Our target is a bacterial protein containing a DUF2017 domain. The site we care about is mostly helical, a stretch of hydrophobic side chains with polar and acidic ones set among them.

Here is the target sequence: MELDEWLADTDALAALDAAYAAAWEATDSELLALCRDRMAMLLRHQPTLDSLTDDDRRELSAWPTSTTLTDVQRAALDFTEQYVVDVSSLTDAHADALRAHLDDSAFATFVNALLVIEQRMSLELVLGGVL

The binder is a nanobody, and it starts as: QVQLVESGGGSVQPGGSLRLSCVVSGYTFSLVLKGWFRQVPGKGLEWVSGILARIGITYYADSVKGRFTISQDNAKNTVYLQMNSLKPEDTAMYYCAALARLKKKGEYGPYWGKGTQVTVSS

Computed backbone of the complex, before any changes:
Amino acid sequence: MELDEWLADTDALAALDAAYAAAWEATDSELLALCRDRMAMLLRHQPTLDSLTDDDRRELSAWPTSTTLTDVQRAALDFTEQYVVDVSSLTDAHADALRAHLDDSAFATFVNALLVIEQRMSLELVLGGVL
Amino acid sequence: QVQLVESGGGSVQPGGSLRLSCVVSGYTFSLVLKGWFRQVPGKGLEWVSGILARIGITYYADSVKGRFTISQDNAKNTVYLQMNSLKPEDTAMYYCAALARLKKKGEYGPYWGKGTQVTVSS
């Protein structure tokens, strides 16, 4: 049994693809792309990293000290960082900082989008032979 | 070290039910995909069912759709396989498997349990 047989041509892949597309349609794409790129850095997802310029990688590596990011971008990156590194360390303060900029619907949509992106990116890492 | 321990196997008559459990331990932080495989002696492994660990989407081999249900309890680090309407052809050693990203960089699965026997005979 090959690893790619875990998911090939399954209802799970179709459902994941639909969830992925819906997440991008429902969420601020610029904000989500920033967090997707930071997530790829944290997870070492090389296909996403290869699409970034050296300047983008440098800025995202130093995001806590960046002078060009907006308050909502910084709140979203902080939330994403804690979510990816150690979800058990995610606090109400992290969520409240982001909810200061996003209404309840936008916040829920953003969190759902992070979950879907992480699931897809993680599957690509473990199933794609890029270990 | 990641360990998977299956339980719940046994002998039943056709039409019976069993529930398999698999406890995952070893401080993996990022379970990605969990699933069940089975092996009849002298044959290769057959994939049975899987669950996307983060978003909970389940999927099944055609031979078990409608009869088997995979589920997870992440608080207990446990994955389950409820097997209903069992048939003699379901007789096999059942293995729990996980694809995981360990906290240690660069270590990935698949990781396998030692298996639990399911026997369906009249």

All the structures and binding effects here come from computation, and none from measurement. Residues are numbered sequentially along each chain, without an antibody numbering scheme.

At the start, the target's Trp6 is surrounded by the binder's Leu33, Phe37, Tyr59, Ala97 and Leu99. The target's Gln119 forms hydrogen bonds with the binder's backbone, and its Glu118 pairs with the binder's Arg54. Each trial makes substitutions in the best design so far, which we call the incumbent, and is compared with it.

We begin in CDR2 with Y59H. The binder's Tyr59 hydrogen-bonds to the backbone of target Trp6 and rests against Trp6, Leu7, Thr10 and Ala12. The variant ranks worse. Histidine keeps the hydrogen bond but loses Thr10, and binder Arg54 stops packing against target Glu118. The smaller, more polar ring probably covers this patch less well.

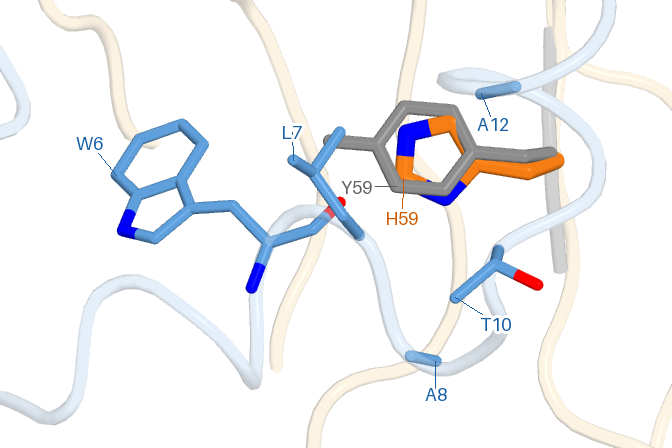
Y59H is shown with target Trp6, Leu7, Thr10 and Ala12, with the old side chain gray, the new one orange and the target's residues blue. Here and below, any dashes link polar atoms that lie close in one sampled model; some don't hold up in repeat predictions, and the text doesn't count them.

Trial 2 is R101S, in CDR3, where the arginine only grazes target Leu43. Predicted affinity is far lower. No reliable binding arrangement emerges, and that faint starting contact does not explain so large a loss.

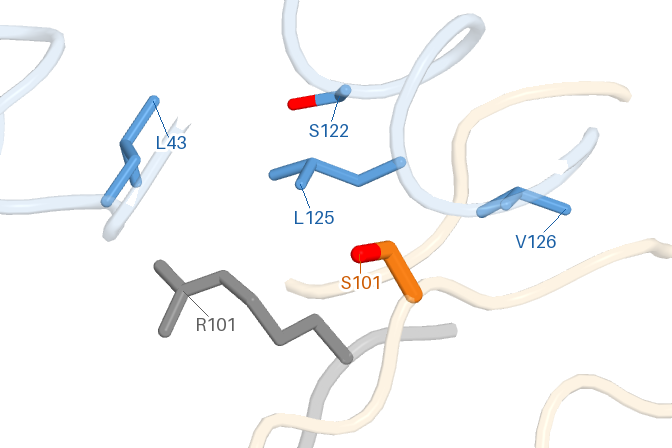
R101S is shown with target Leu43, Ser122, Leu125 and Val126.

Trial 3 pairs F29G with G35F in CDR1. Phe29 has no consistent contact with the target, and Gly35 just brushes its Trp6. The pair is predicted to be very damaging, and the binder cannot be placed with confidence. Removing one ring may unsettle the loop, or adding the other may crowd Trp6, but we cannot separate the two.

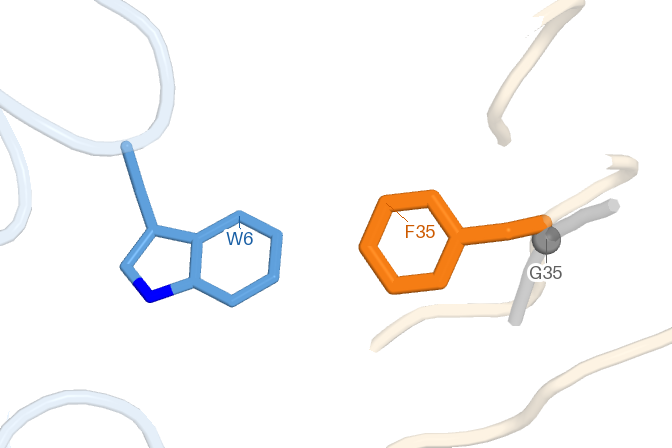
G35F is shown beside target Trp6.

With Y59L we return to the tyrosine that lies against target Trp6, Leu7, Thr10 and Ala12. This variant underperforms badly in silico and yields no dependable pose. Leucine is not aromatic, and its side chain cannot hydrogen-bond to the Trp6 backbone. Histidine keeps both features and costs less, which suggests that hydrophobicity alone is not enough here.

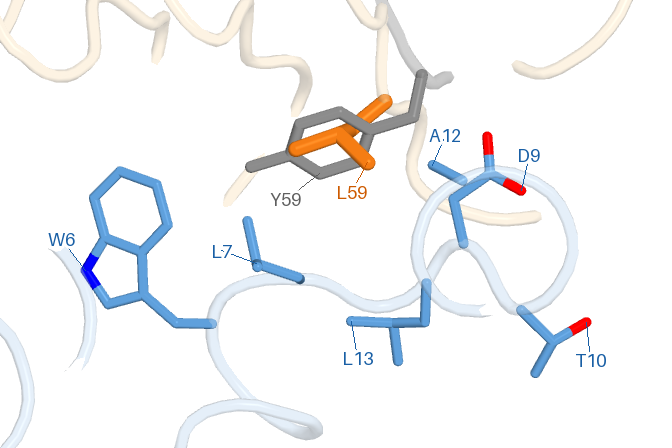
Y59L is shown with target Trp6, Leu7, Thr10 and Ala12.

Trial 5 combines V32I and G106L. In CDR1, Val32 touches target Ser122, Leu123 and Val126 and bonds through its backbone to Gln119, while Gly106 in CDR3 has no regular partner. The substitutions are predicted to be tolerated, ranking about level, so the starting design remains the incumbent. Ile32 gives up Val126, Leu106 reaches target Leu43 and Arg44, and binder Arg101 gains a hydrogen bond to the backbone of target Val84. Gains and losses may simply cancel.

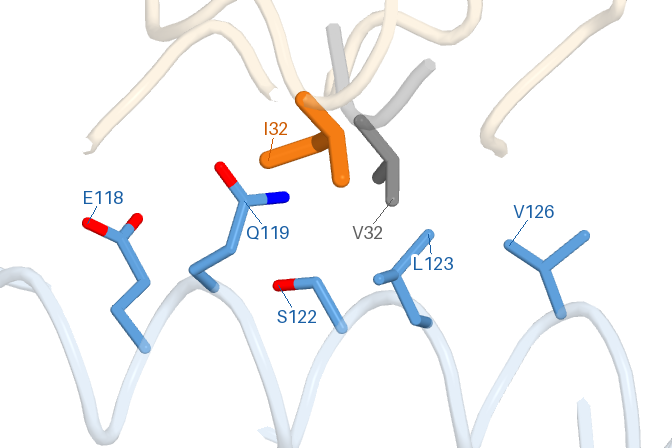
V32I is shown with target Gln119, Ser122, Leu123 and Val126.

Trial 6 combines V32I with S30R. Val32 has the contacts we just saw, and its CDR1 neighbour Ser30 makes no lasting ones. This design ranks better and becomes the incumbent. Arg30 forms a salt bridge with target Glu118 and a hydrogen bond to the backbone of Tyr83. Ile32 behaves as before, and binder Ile57 loses target Ala12. A long, positive side chain reaching an acidic residue is the likely benefit, although S30R is never tested alone.

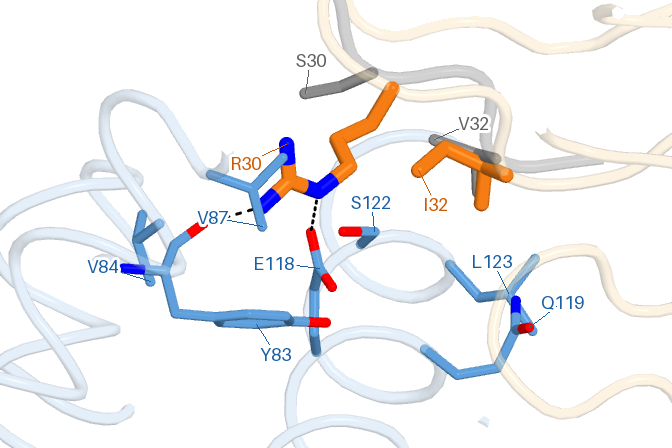
V32I and S30R are shown with target Tyr83, Glu118, Gln119, Ser122 and Leu123.

Next come L99Y and P110L, both in CDR3. In the incumbent, Leu99 sits against target Leu3 and Val126, and Pro110 against Met1. Predicted affinity is lower. Tyr99 keeps the same partners, Leu110 moves to target Trp6, and binder Trp47 and Leu52 gain packing on Trp6 and Leu123, respectively. These contacts offer no clear reason for the decline.

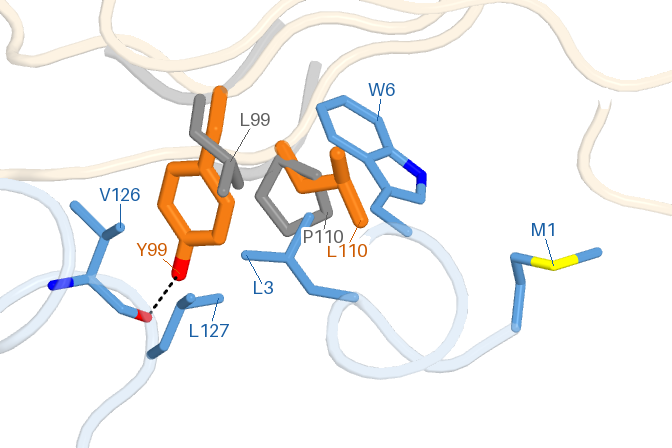
L99Y and P110L are shown with target Met1, Leu3, Trp6 and Val126.

Trial 8 is K34A, at a CDR1 lysine that hardly reaches target Trp6. The substitution is predicted to be advantageous, and we carry it forward. Alanine makes just as little contact, so the changes lie elsewhere. Binder Arg30 now leans on target Tyr83, and binder Arg101 bonds to the backbone of target Val84. Meanwhile the binder loses its Ile55 backbone bond to Gln119 and its Lys65 salt bridge to Asp11. Perhaps removing a long, charged side chain lets the neighbouring loops settle more comfortably.

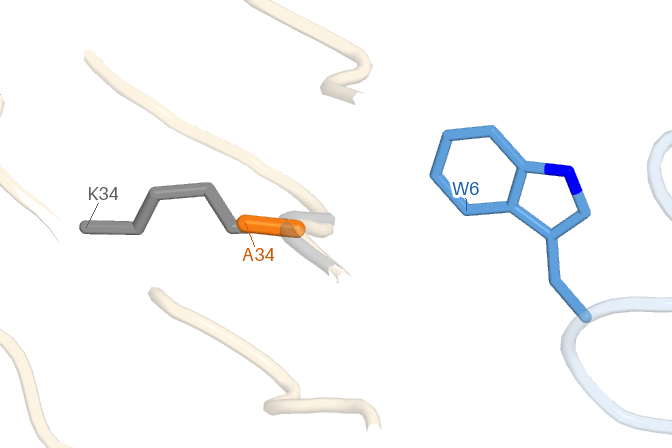
K34A is shown beside target Trp6.

Trial 9 makes K103E and G106L, at CDR3 positions that have no steady hold on the target. The pair outperforms the incumbent in silico, and both substitutions stay. Leu106 lies on a hydrophobic patch formed by target Leu42, Leu43 and Val85. Glu103 hydrogen-bonds to the backbone of target Val87, despite sitting near the like charge of Asp86. The binder's arginines also rearrange: Arg30 shifts toward the backbone of target Val84, Arg54 bonds to Tyr83, and Arg101 packs against Glu118. Burying the leucine plausibly helps, but either substitution could contribute.

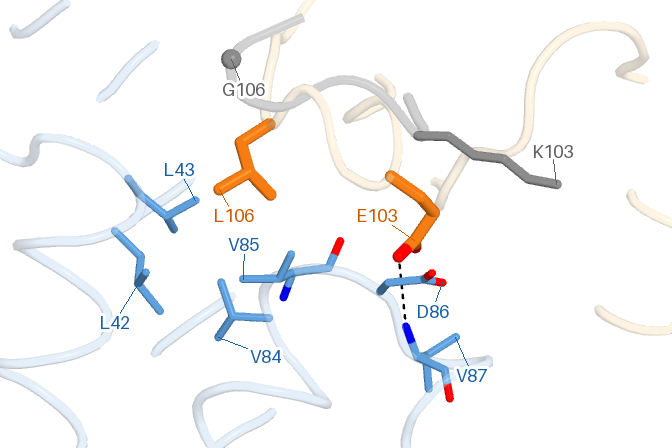
G106L and K103E are shown with target Leu42, Leu43, Val85, Asp86 and Val87, with the old binder overlaid on the new pose.

Now take L106T, which changes only that leucine on target Leu42, Leu43 and Val85. It ranks worse. Threonine leaves the patch and merely skims target Arg44, while binder Arg30 loses its bond to Val84, and Arg101 its packing on Glu118 and its bond to Ser122. This supports the idea that a larger hydrophobic side chain anchors this part of CDR3.

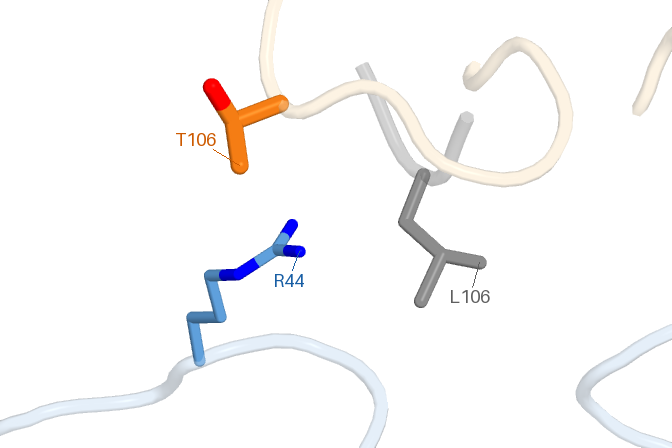
L106T is shown beside target Arg44, with the old binder overlaid on the new pose.

Trial 11 brings together A34M and R54W. Ala34 now has no stable target contact. Arg54 bonds to target Tyr83, forms a salt bridge with Glu118, and meets Gln119 through both packing and a backbone hydrogen bond. The pair is predicted to destabilize the complex greatly. Trp54 rests on target Leu115 and Gln119 with none of those polar interactions, and Met34 finds no partner. Losing the arginine's network is a likely cause, though extra bulk at position 34 may add to it.

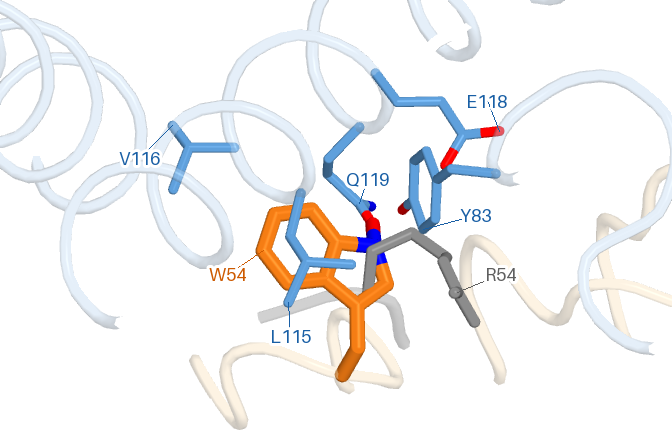
R54W is shown with target Tyr83, Leu115, Glu118 and Gln119.

In trial 12 we have I32K and I55T. Ile32 contacts target Ser122 and bonds through its backbone to Gln119, while Ile55 in CDR2 nestles against Leu115, Val116 and Gln119. The result ranks far worse, with no trustworthy pose to inspect. Both substitutions bring polar groups toward a largely hydrophobic helical surface, so either could be responsible.

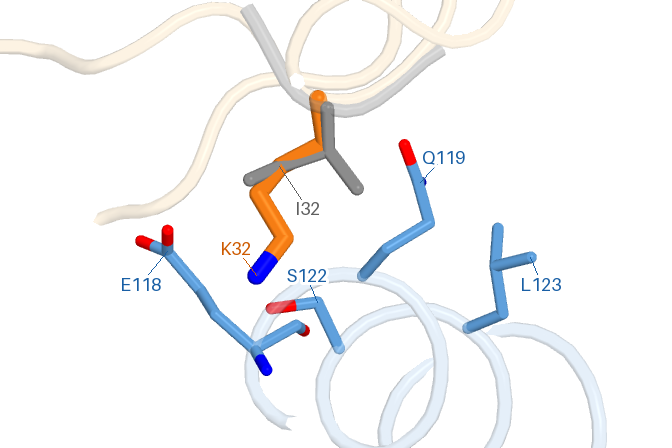
I32K is shown with target Glu118, Gln119, Ser122 and Leu123, with the variant overlaid on the earlier design's pose.

Trial 13 is I55E with P110F. Ile55 again starts on target Leu115, Val116 and Gln119, and Pro110 has no persistent contact in this incumbent. Predicted affinity is much lower. Glu55 makes only glancing contact with target Ala19, Val116 and Gln119, whereas Phe110 picks up Leu3 and Trp6. The cost of putting a charge in a hydrophobic spot may outweigh anything the new ring offers.

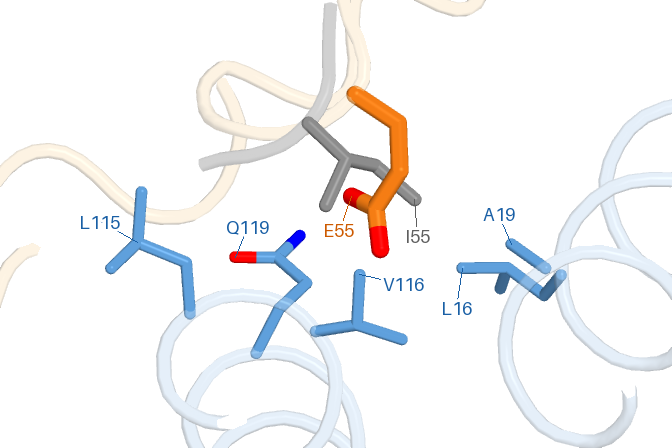
I55E is shown with target Ala19, Leu115, Val116 and Gln119.

Then we have E103W and Y108Q in CDR3. Glu103 bonds to the backbone of target Val87, and Tyr108 bonds to Ser122 while lying across Ser122, Leu125 and Val126. In silico, this variant underperforms. Trp103 scarcely meets target Asp86, Gln108 retains only Val126, and binder Arg101 also loses its bond to Ser122. Each position gives up a hydrogen bond, so both may share in the loss.

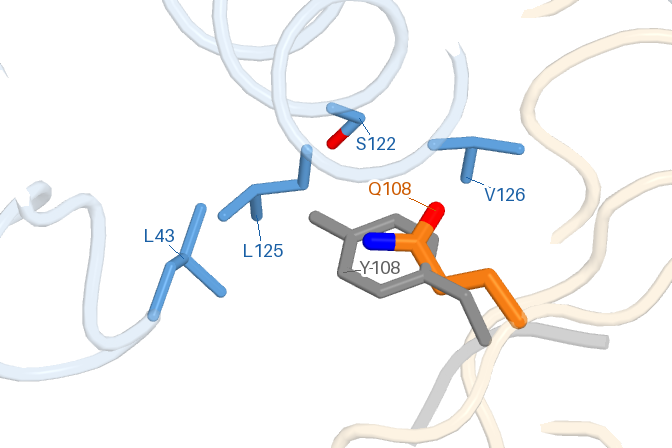
Y108Q is shown with target Leu43, Ser122, Leu125 and Val126.

Trial 15 makes R30Y and A34I. Arg30 pairs with target Glu118 and bonds to the backbone at Tyr83 and Val84, while Ala34 stays largely clear of the target. Together they are predicted to be strongly damaging. Tyr30 only packs against target Val87, Ile34 has no consistent partner, and binder Arg54 and Arg101 both lose their packing on Glu118. The disturbed arginine cluster is a plausible reason, but once more a larger residue at position 34 complicates the reading.

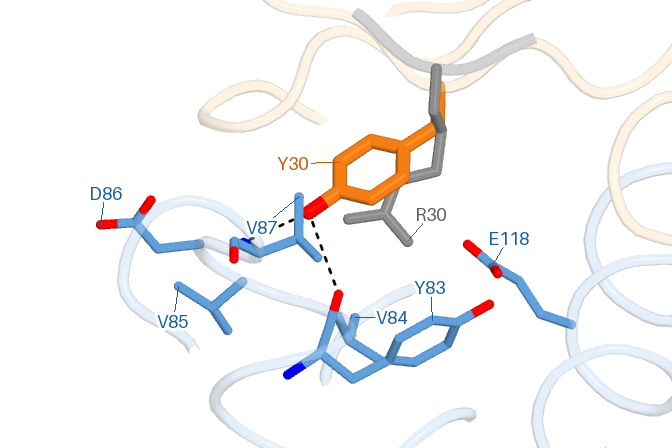
R30Y is shown with target Tyr83, Val84, Val87 and Glu118.

Trial 16 joins A53T and E103H. The backbone of Ala53 in CDR2 bonds to target Gln119, and Glu103 bonds to the backbone of target Val87 next to Asp86. The design ranks worse. Thr53 keeps its bond, while His103 bonds to the backbone of target Val85 and touches Val85 and Asp86. However, binder Lys104 loses its backbone pairing with Val85, and Arg30 its bond to Val84. Relieving the like-charge contact may not repay these shifts, or the threonine may carry a cost of its own.

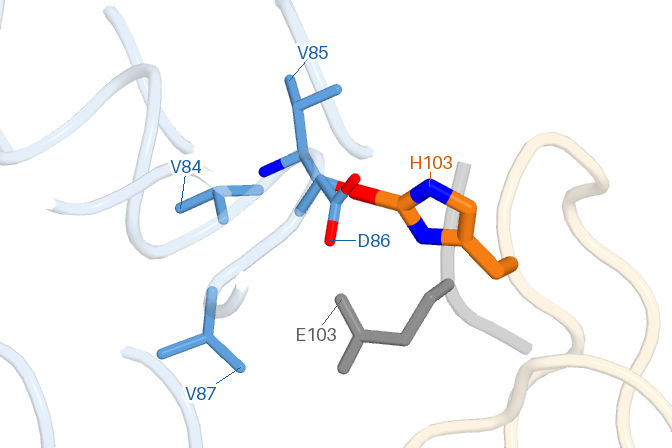
E103H is shown with target Val84, Val85, Asp86 and Val87.

So the best design overall is the one from trial 9, carrying S30R, V32I, K34A, K103E and G106L. It ranks far better than the start, and its interface is predicted with confidence.

Its sequence is: QVQLVESGGGSVQPGGSLRLSCVVSGYTFRLILAGWFRQVPGKGLEWVSGILARIGITYYADSVKGRFTISQDNAKNTVYLQMNSLKPEDTAMYYCAALARLEKKLEYGPYWGKGTQVTVSS

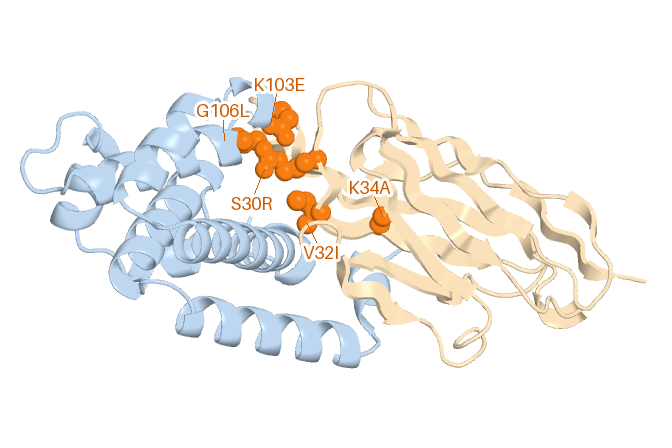
The whole final complex is shown with the target in pale blue, the binder in pale orange and the side chains that differ from the start as orange spheres.

What, then, does this target want from a binder? The predictions favor arginines at binder positions 30, 54 and 101, gathered around target Glu118, with the backbone at positions 32, 53 and 54 bonding to target Gln119. They favor hydrophobic cover around that polar centre: the binder's Ile55 on Leu115 and Val116, its Leu106 on Leu42, Leu43 and Val85, and its Leu33 and Phe37 on Trp6. Tyrosines at 59 and 108 supply both packing and a hydrogen bond. The preferred design also has an aliphatic residue at 32, a small one at 34 and glutamate at 103.

The evidence is most direct at positions 34, 59, 101 and 106, where substitutions are tested singly. The predictions argue against replacing the arginines or either tyrosine, putting polar or charged side chains at 32, 55 or 106, and restoring bulk at 34.